# Mutating a nanobody against a Bacillota four-helix bundle protein

The target was a four-helix bundle protein from Bacillota.

Target sequence: MSESLVIKDFRTLKVWQKANALEQEIGELVKGFPSHEQYRLTDQLIRASRSIGANIAEGNTQLFVKRELFHANSALGSAGECRNHLLTAYQNDYINREQYDAFDKKLIEIIKMLFGYIKVLKSNSDNESDAATNW

Starting nanobody, numbered sequentially along the chain: DVQLQASGGGSVQAGGSLRLSCVASQNISSFATVGWYRQVPGSQRERVALIIVSSPYYAGSVEGRFTISRDNAKNSIYLQMNNLKPEDSAVYYCRAIDGRIYWGQGTQVTVSS

All structures here were computed rather than measured, as was every verdict on whether a mutation strengthened binding, weakened it or left it alone.

## Round 1: R95Q

R95, in the nanobody's CDR3, formed a salt bridge with target E28. Replacing it with glutamine was strongly disfavored by the calculation, and the starting design remained the current lead. The variant could not be placed reliably on the target. Glutamine can donate hydrogen bonds but is shorter and uncharged, so loss of the ion pair was the likely problem.

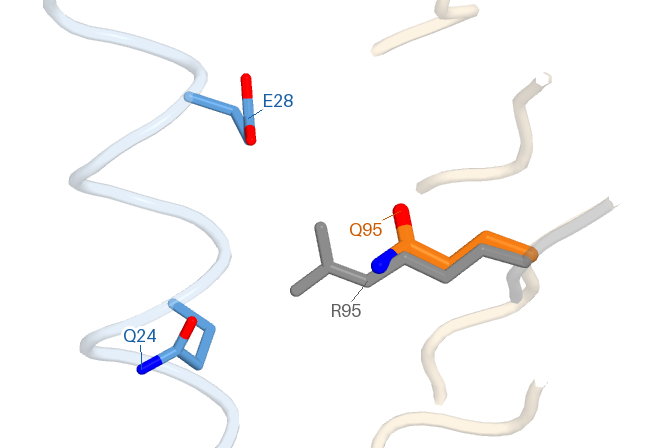
R95Q overlaid on the earlier pose near target Q24 and E28, with the old side chain gray, the new one orange and target residues blue. These views use one predicted model apiece and draw its polar contacts as dashes; the text follows the consensus of the predictions, so the two can differ.

## Round 2: V53F

In CDR2, V53 rested against target E98 and Q99. The phenylalanine variant was expected to be a much weaker binder and was dropped. Its position on the target was uncertain, but a plausible reading is that a spot suited to a compact valine had no room for an aromatic ring.

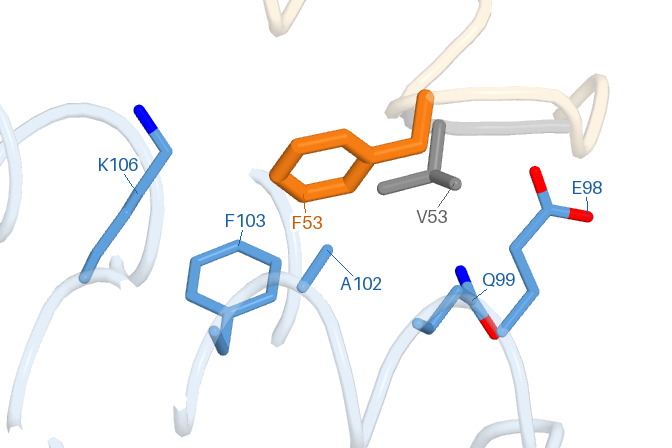
V53F with target E98, Q99, A102, F103 and K106.

## Round 3: R95N

This round returned to the arginine paired with target E28 and substituted asparagine. The mutation was computed to be highly unfavorable, leaving the lead unchanged. Again no dependable complex emerged. Both neutral amides had now fared badly, suggesting that polarity alone could not replace arginine's charge and reach.

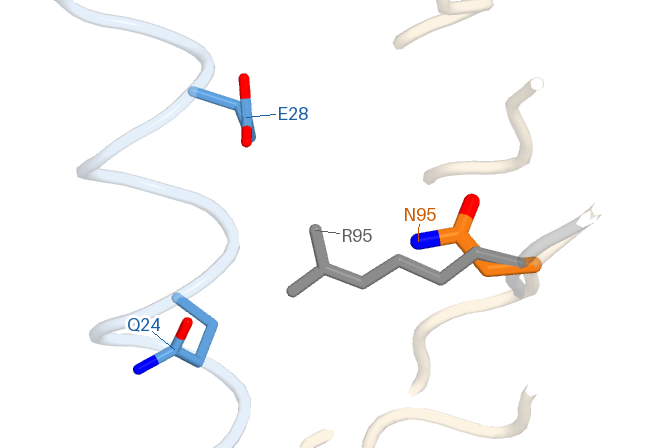
R95N overlaid on the earlier pose beside target Q24 and E28.

## Round 4: I52F+S55T

Two CDR2 residues changed together. I52 lay against target E28, L29 and F103 while its backbone hydrogen-bonded to Q99, and S55 hydrogen-bonded to target N96. The calculation strongly disfavored the pair, which was discarded. No clear binding mode was found. Phenylalanine may have overfilled the isoleucine's site, or threonine's extra methyl may have disturbed the loop; the two effects could not be separated.

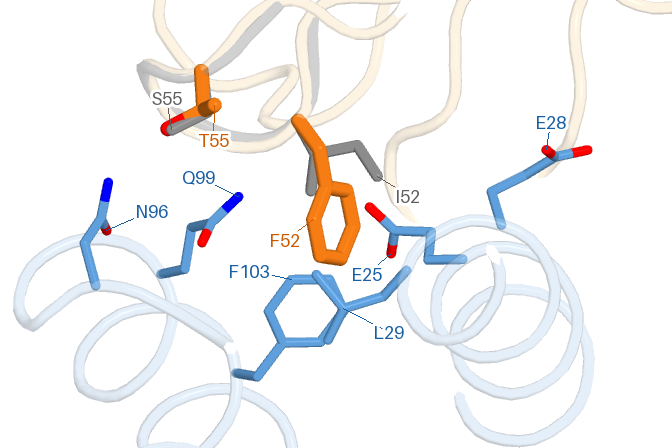
I52F+S55T overlaid on the earlier pose with target E25, E28, L29, N96, Q99 and F103.

## Round 5: L50Y

L50, at the start of CDR2, sat against target E28. With tyrosine there, the nanobody was expected to bind far more weakly, so leucine stayed. The model gave no trustworthy placement. Nanobody Y37 and R95 also converged on E28, and a large ring may have crowded that arrangement.

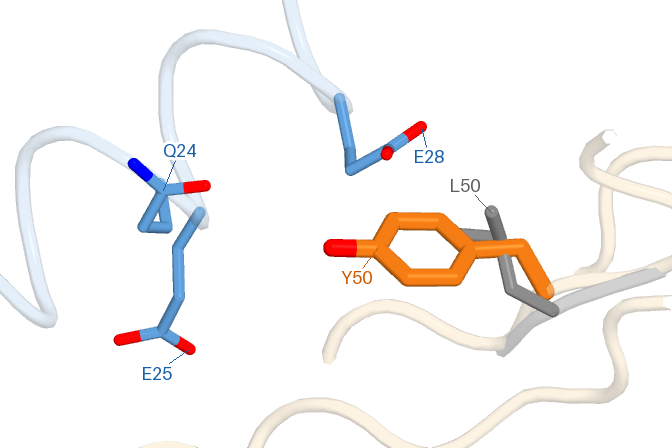
L50Y overlaid on the earlier pose near target Q24, E25 and E28.

## Round 6: I52W+V53Y

Aromatic residues replaced both I52, which contacted target E28, L29 and F103, and V53, which contacted E98 and Q99. This combination was computed to be very unfavorable and was not kept. The docking geometry was unresolved and neither mutation could be blamed alone, although the result fitted rounds 2 and 4 in suggesting that this stretch of CDR2 had little spare room.

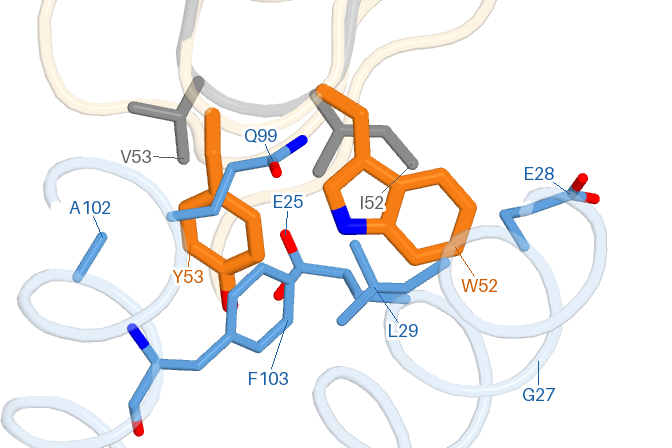
I52W+V53Y overlaid on the earlier pose with target E25, G27, E28, L29, Q99, A102 and F103.

## Round 7: R100N

R100, in CDR3, only grazed target Q17 and A21. Asparagine was favored by the calculation, and this variant became the current lead. N100 made equally slight contact with the same residues, but the neighboring nanobody I101 now leaned on target A21. The benefit was probably indirect: removing a long, charged side chain with no partner may have let the loop settle closer to the helix.

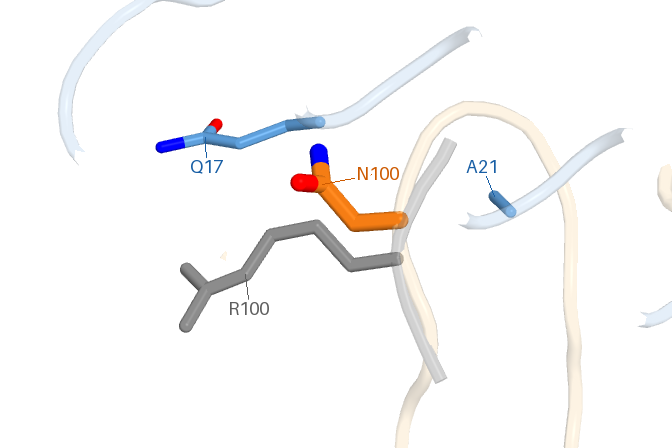
R100N beside target Q17 and A21.

## Round 8: S54A+Y57E

In the current lead's CDR2, S54 brushed target N96 and E98, and Y57 hydrogen-bonded to target Q99. The double mutant was expected to be a far weaker binder and was set aside. It had no well-defined position on the target. Y57E was the more drastic chemical change, but this round alone could not identify the cause.

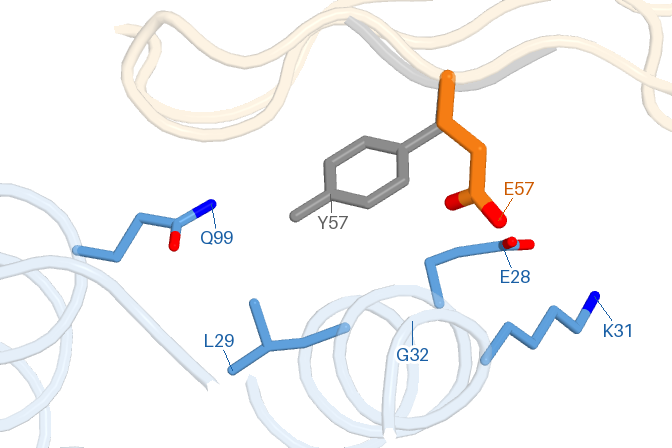
The Y57E mutation overlaid on the earlier pose near target E28, L29, K31, G32 and Q99.

## Round 9: Y57E

Here the tyrosine bonded to target Q99 became glutamate while nanobody S54 stayed in place. The calculation strongly disfavored this too, and the lead stood. With the complex again unresolved, Y57E was evidently sufficient for the previous round's loss. Glutamate lacks the ring and its hydroxyl donor, and it probably brought an unwelcome negative charge toward target E28.

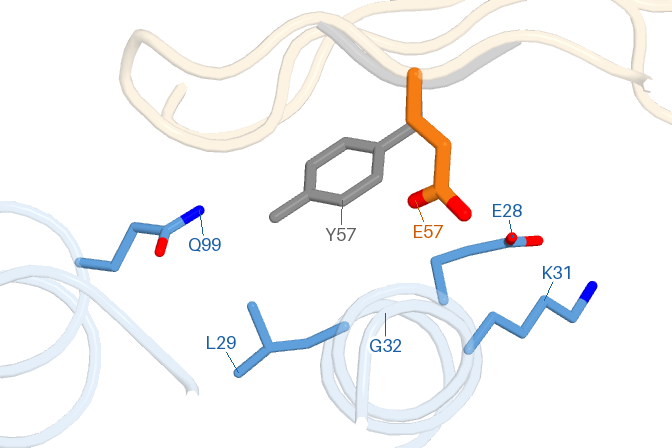
Y57E alone, overlaid on the earlier pose with target E28, L29, K31, G32 and Q99.

## Round 10: R95W

Tryptophan replaced R95, which in the current lead hydrogen-bonded to target Q24. The change was computed to be highly unfavorable, and arginine was retained. The nanobody shifted on the target, W95 made only glancing contact with E28, and nanobody I101 lost its contact with A21. Neither bulk nor an amide had substituted for arginine, suggesting that the site wanted a long, cationic hydrogen-bond donor.

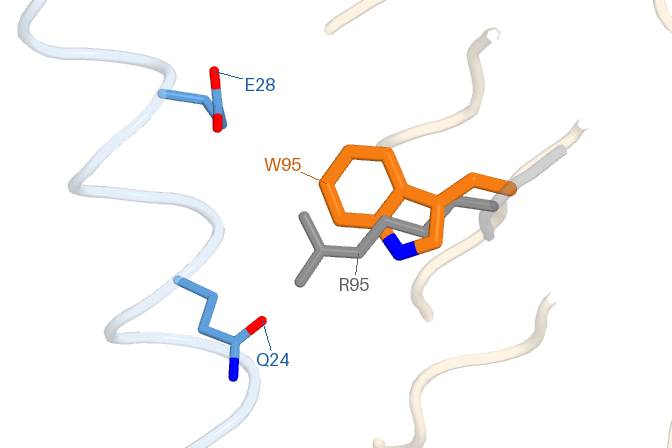
R95W near target Q24 and E28.

## Round 11: N100L

N100, lightly touching target Q17 and A21, was changed to the similarly sized but nonpolar leucine. The variant was expected to be a weaker binder, so asparagine stayed. L100 made fuller contact with Q17, but nanobody R95 lost its hydrogen bond to target Q24. Added contact at the edge may have come at the expense of geometry nearer the center. Of the three residues tried here, the small, neutral, polar one did best.

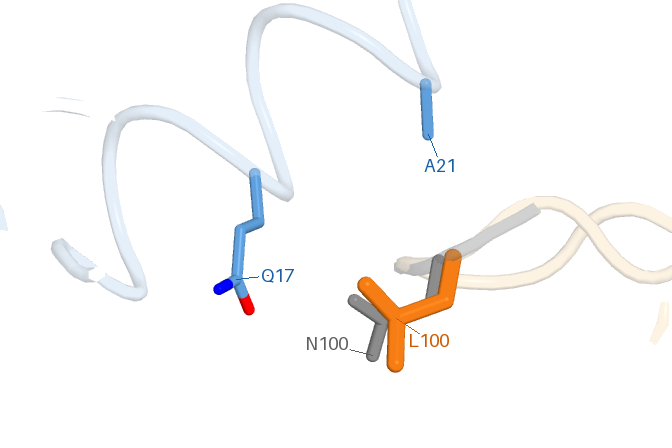
N100L beside target Q17 and A21.

## Round 12: A32T

A32, in CDR1, was just within reach of target E25 and K106. Threonine was computed to be favorable and joined N100 in the new lead. T32 hydrogen-bonded to both target residues and nestled against K106, although nanobody I97 lost its contact with A21. A hydroxyl can both donate and accept hydrogen bonds, which probably suited a position between a carboxylate and an amine while adding little bulk.

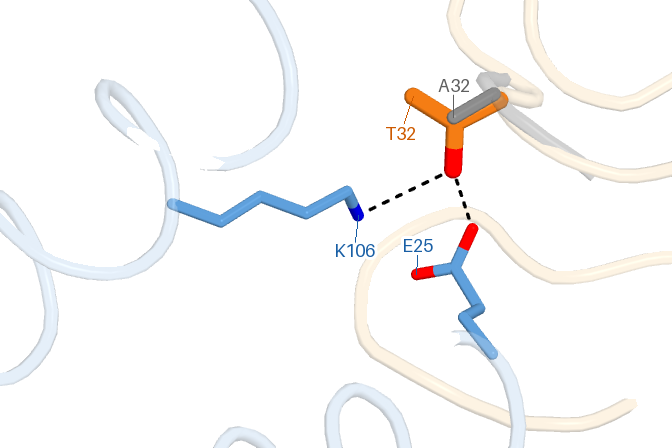
A32T with target E25 and K106.

## Round 13: L50N+N100R

L50, lying against target E28, became asparagine, while N100, still marginal to target Q17 and A21, reverted to arginine. Predicted binding was essentially unchanged, and the current lead was kept. N50 hydrogen-bonded to E28, and R100 remained peripheral. Nanobody I97 regained target A21, but framework R47 lost a salt bridge it had been making with E28. Gains and losses may have canceled, though neither mutation's share was isolated. Position 50 at least appeared to tolerate a leucine-sized polar residue.

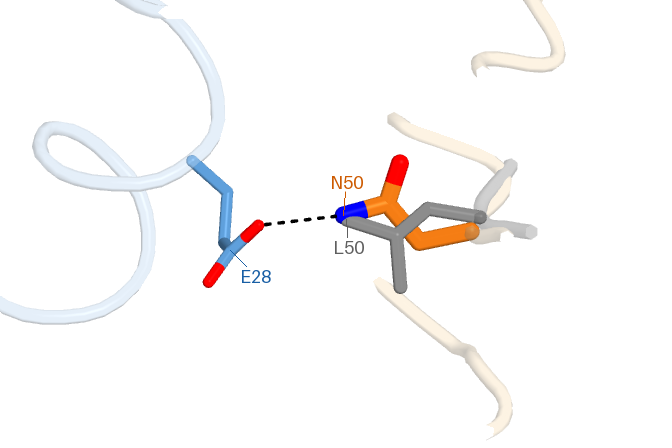
The L50N mutation beside target E28.

## Round 14: S54G+G99D

By this stage, S54 in CDR2 hydrogen-bonded to target E98, while G99 in CDR3 only skimmed target Q17, K18, A21 and K106. The double mutant was expected to be a stronger binder and took over as the current lead.

G54 made no consistent contact, whereas D99 lay against target K18 and formed a salt bridge with it, despite approaching the like-charged E109. Elsewhere, nanobody V53 gained contacts with target A102 and F103, and nanobody R47 hydrogen-bonded to the backbone of E28. The new ion pair was an attractive explanation, but glycine's flexibility may also have helped V53 seat more deeply. The credit belonged to the pair.

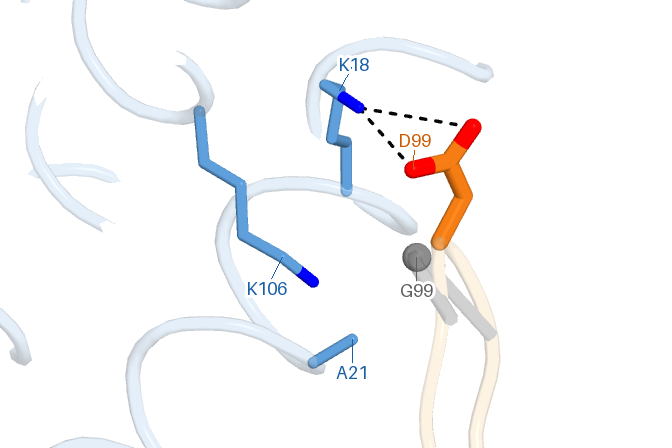
The G99D mutation with target K18, A21 and K106.

## Round 15: T32R

T32 hydrogen-bonded to target E25 and K106 and rested against the lysine. Arginine in its place was strongly disfavored by the calculation and was not adopted. No reliable complex was obtained. Although arginine could in principle pair with E25, it was probably too large for a site that accommodated alanine and threonine, and its charge may have been repelled by K106.

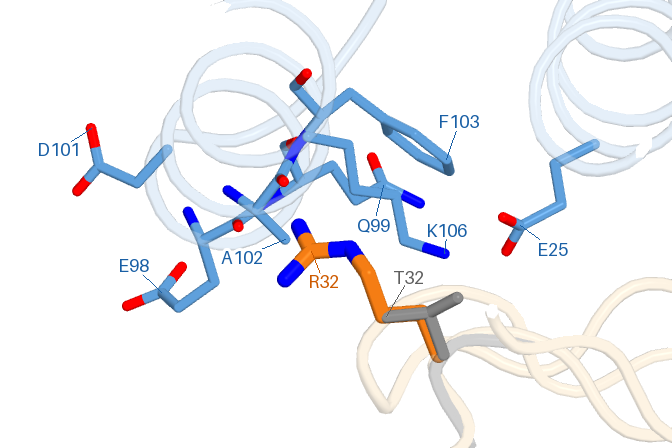
T32R overlaid on the earlier pose with target E25, E98, Q99, D101, A102, F103 and K106.

## Round 16: S55A

Alanine removed the hydroxyl from S55, the CDR2 residue hydrogen-bonded to target N96. The mutation was computed to be roughly neutral, and the lead kept its serine. A55 had only faint contact with target N96 and Q99, so the lost hydrogen bond apparently contributed little.

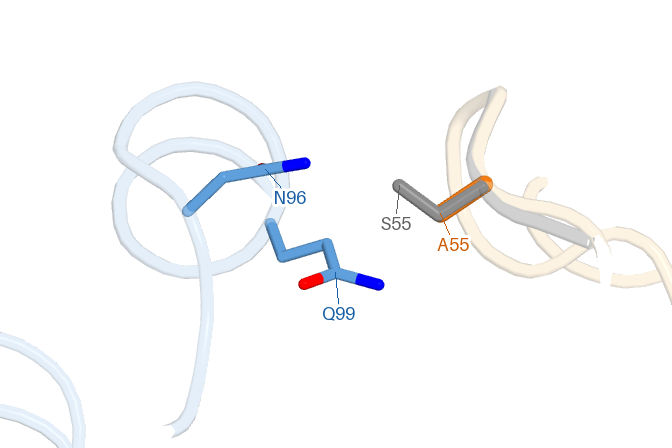
S55A beside target N96 and Q99.

## The final design

The best design was the lead from round 14, carrying A32T+S54G+G99D+R100N. It was expected to be a much stronger binder than the starting nanobody, and its interface was predicted with confidence.

Final sequence: DVQLQASGGGSVQAGGSLRLSCVASQNISSFTTVGWYRQVPGSQRERVALIIVGSPYYAGSVEGRFTISRDNAKNSIYLQMNNLKPEDSAVYYCRAIDDNIYWGQGTQVTVSS

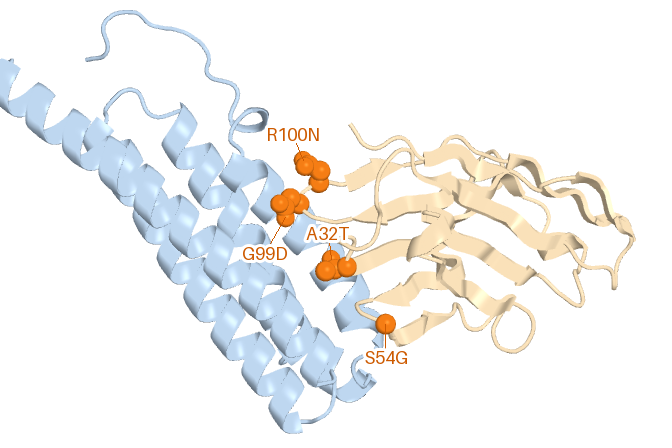
The whole final complex, with the target pale blue, the nanobody pale orange and the side chains that differ from the start shown as orange spheres.

## What this target wants from a binder

The predictions favored a polar network around target E28. Nanobody R47 and R95 formed salt bridges with it, Y37 added a hydrogen bond and L50 lay alongside. Position 95, which also reached target Q24, preferred arginine to every alternative tried.

Next to that network, the models favored compact aliphatic residues in CDR2, with I52 against target L29 and F103 and V53 against A102 and F103. Tyrosine at 57 supplied a hydrogen bond to target Q99, while the hydroxyl at 55 appeared dispensable.

In CDR1, a small hydroxyl-bearing residue was favored at 32, bridging target E25 and K106, with T33 also bonding to E25. In CDR3, I97 and I101 covered target A21, and asparagine was the preferred residue at 100. Aspartate at 99 complemented target K18, though it was only assessed together with glycine at 54.

The calculations argued against aromatic bulk at nanobody positions 50 and 53, and probably 52, as well as arginine at 32, glutamate at 57, leucine at 100 and a neutral residue at 95. Overall, they favored preserving the close-fitting core and making small, chemically matched changes around its rim.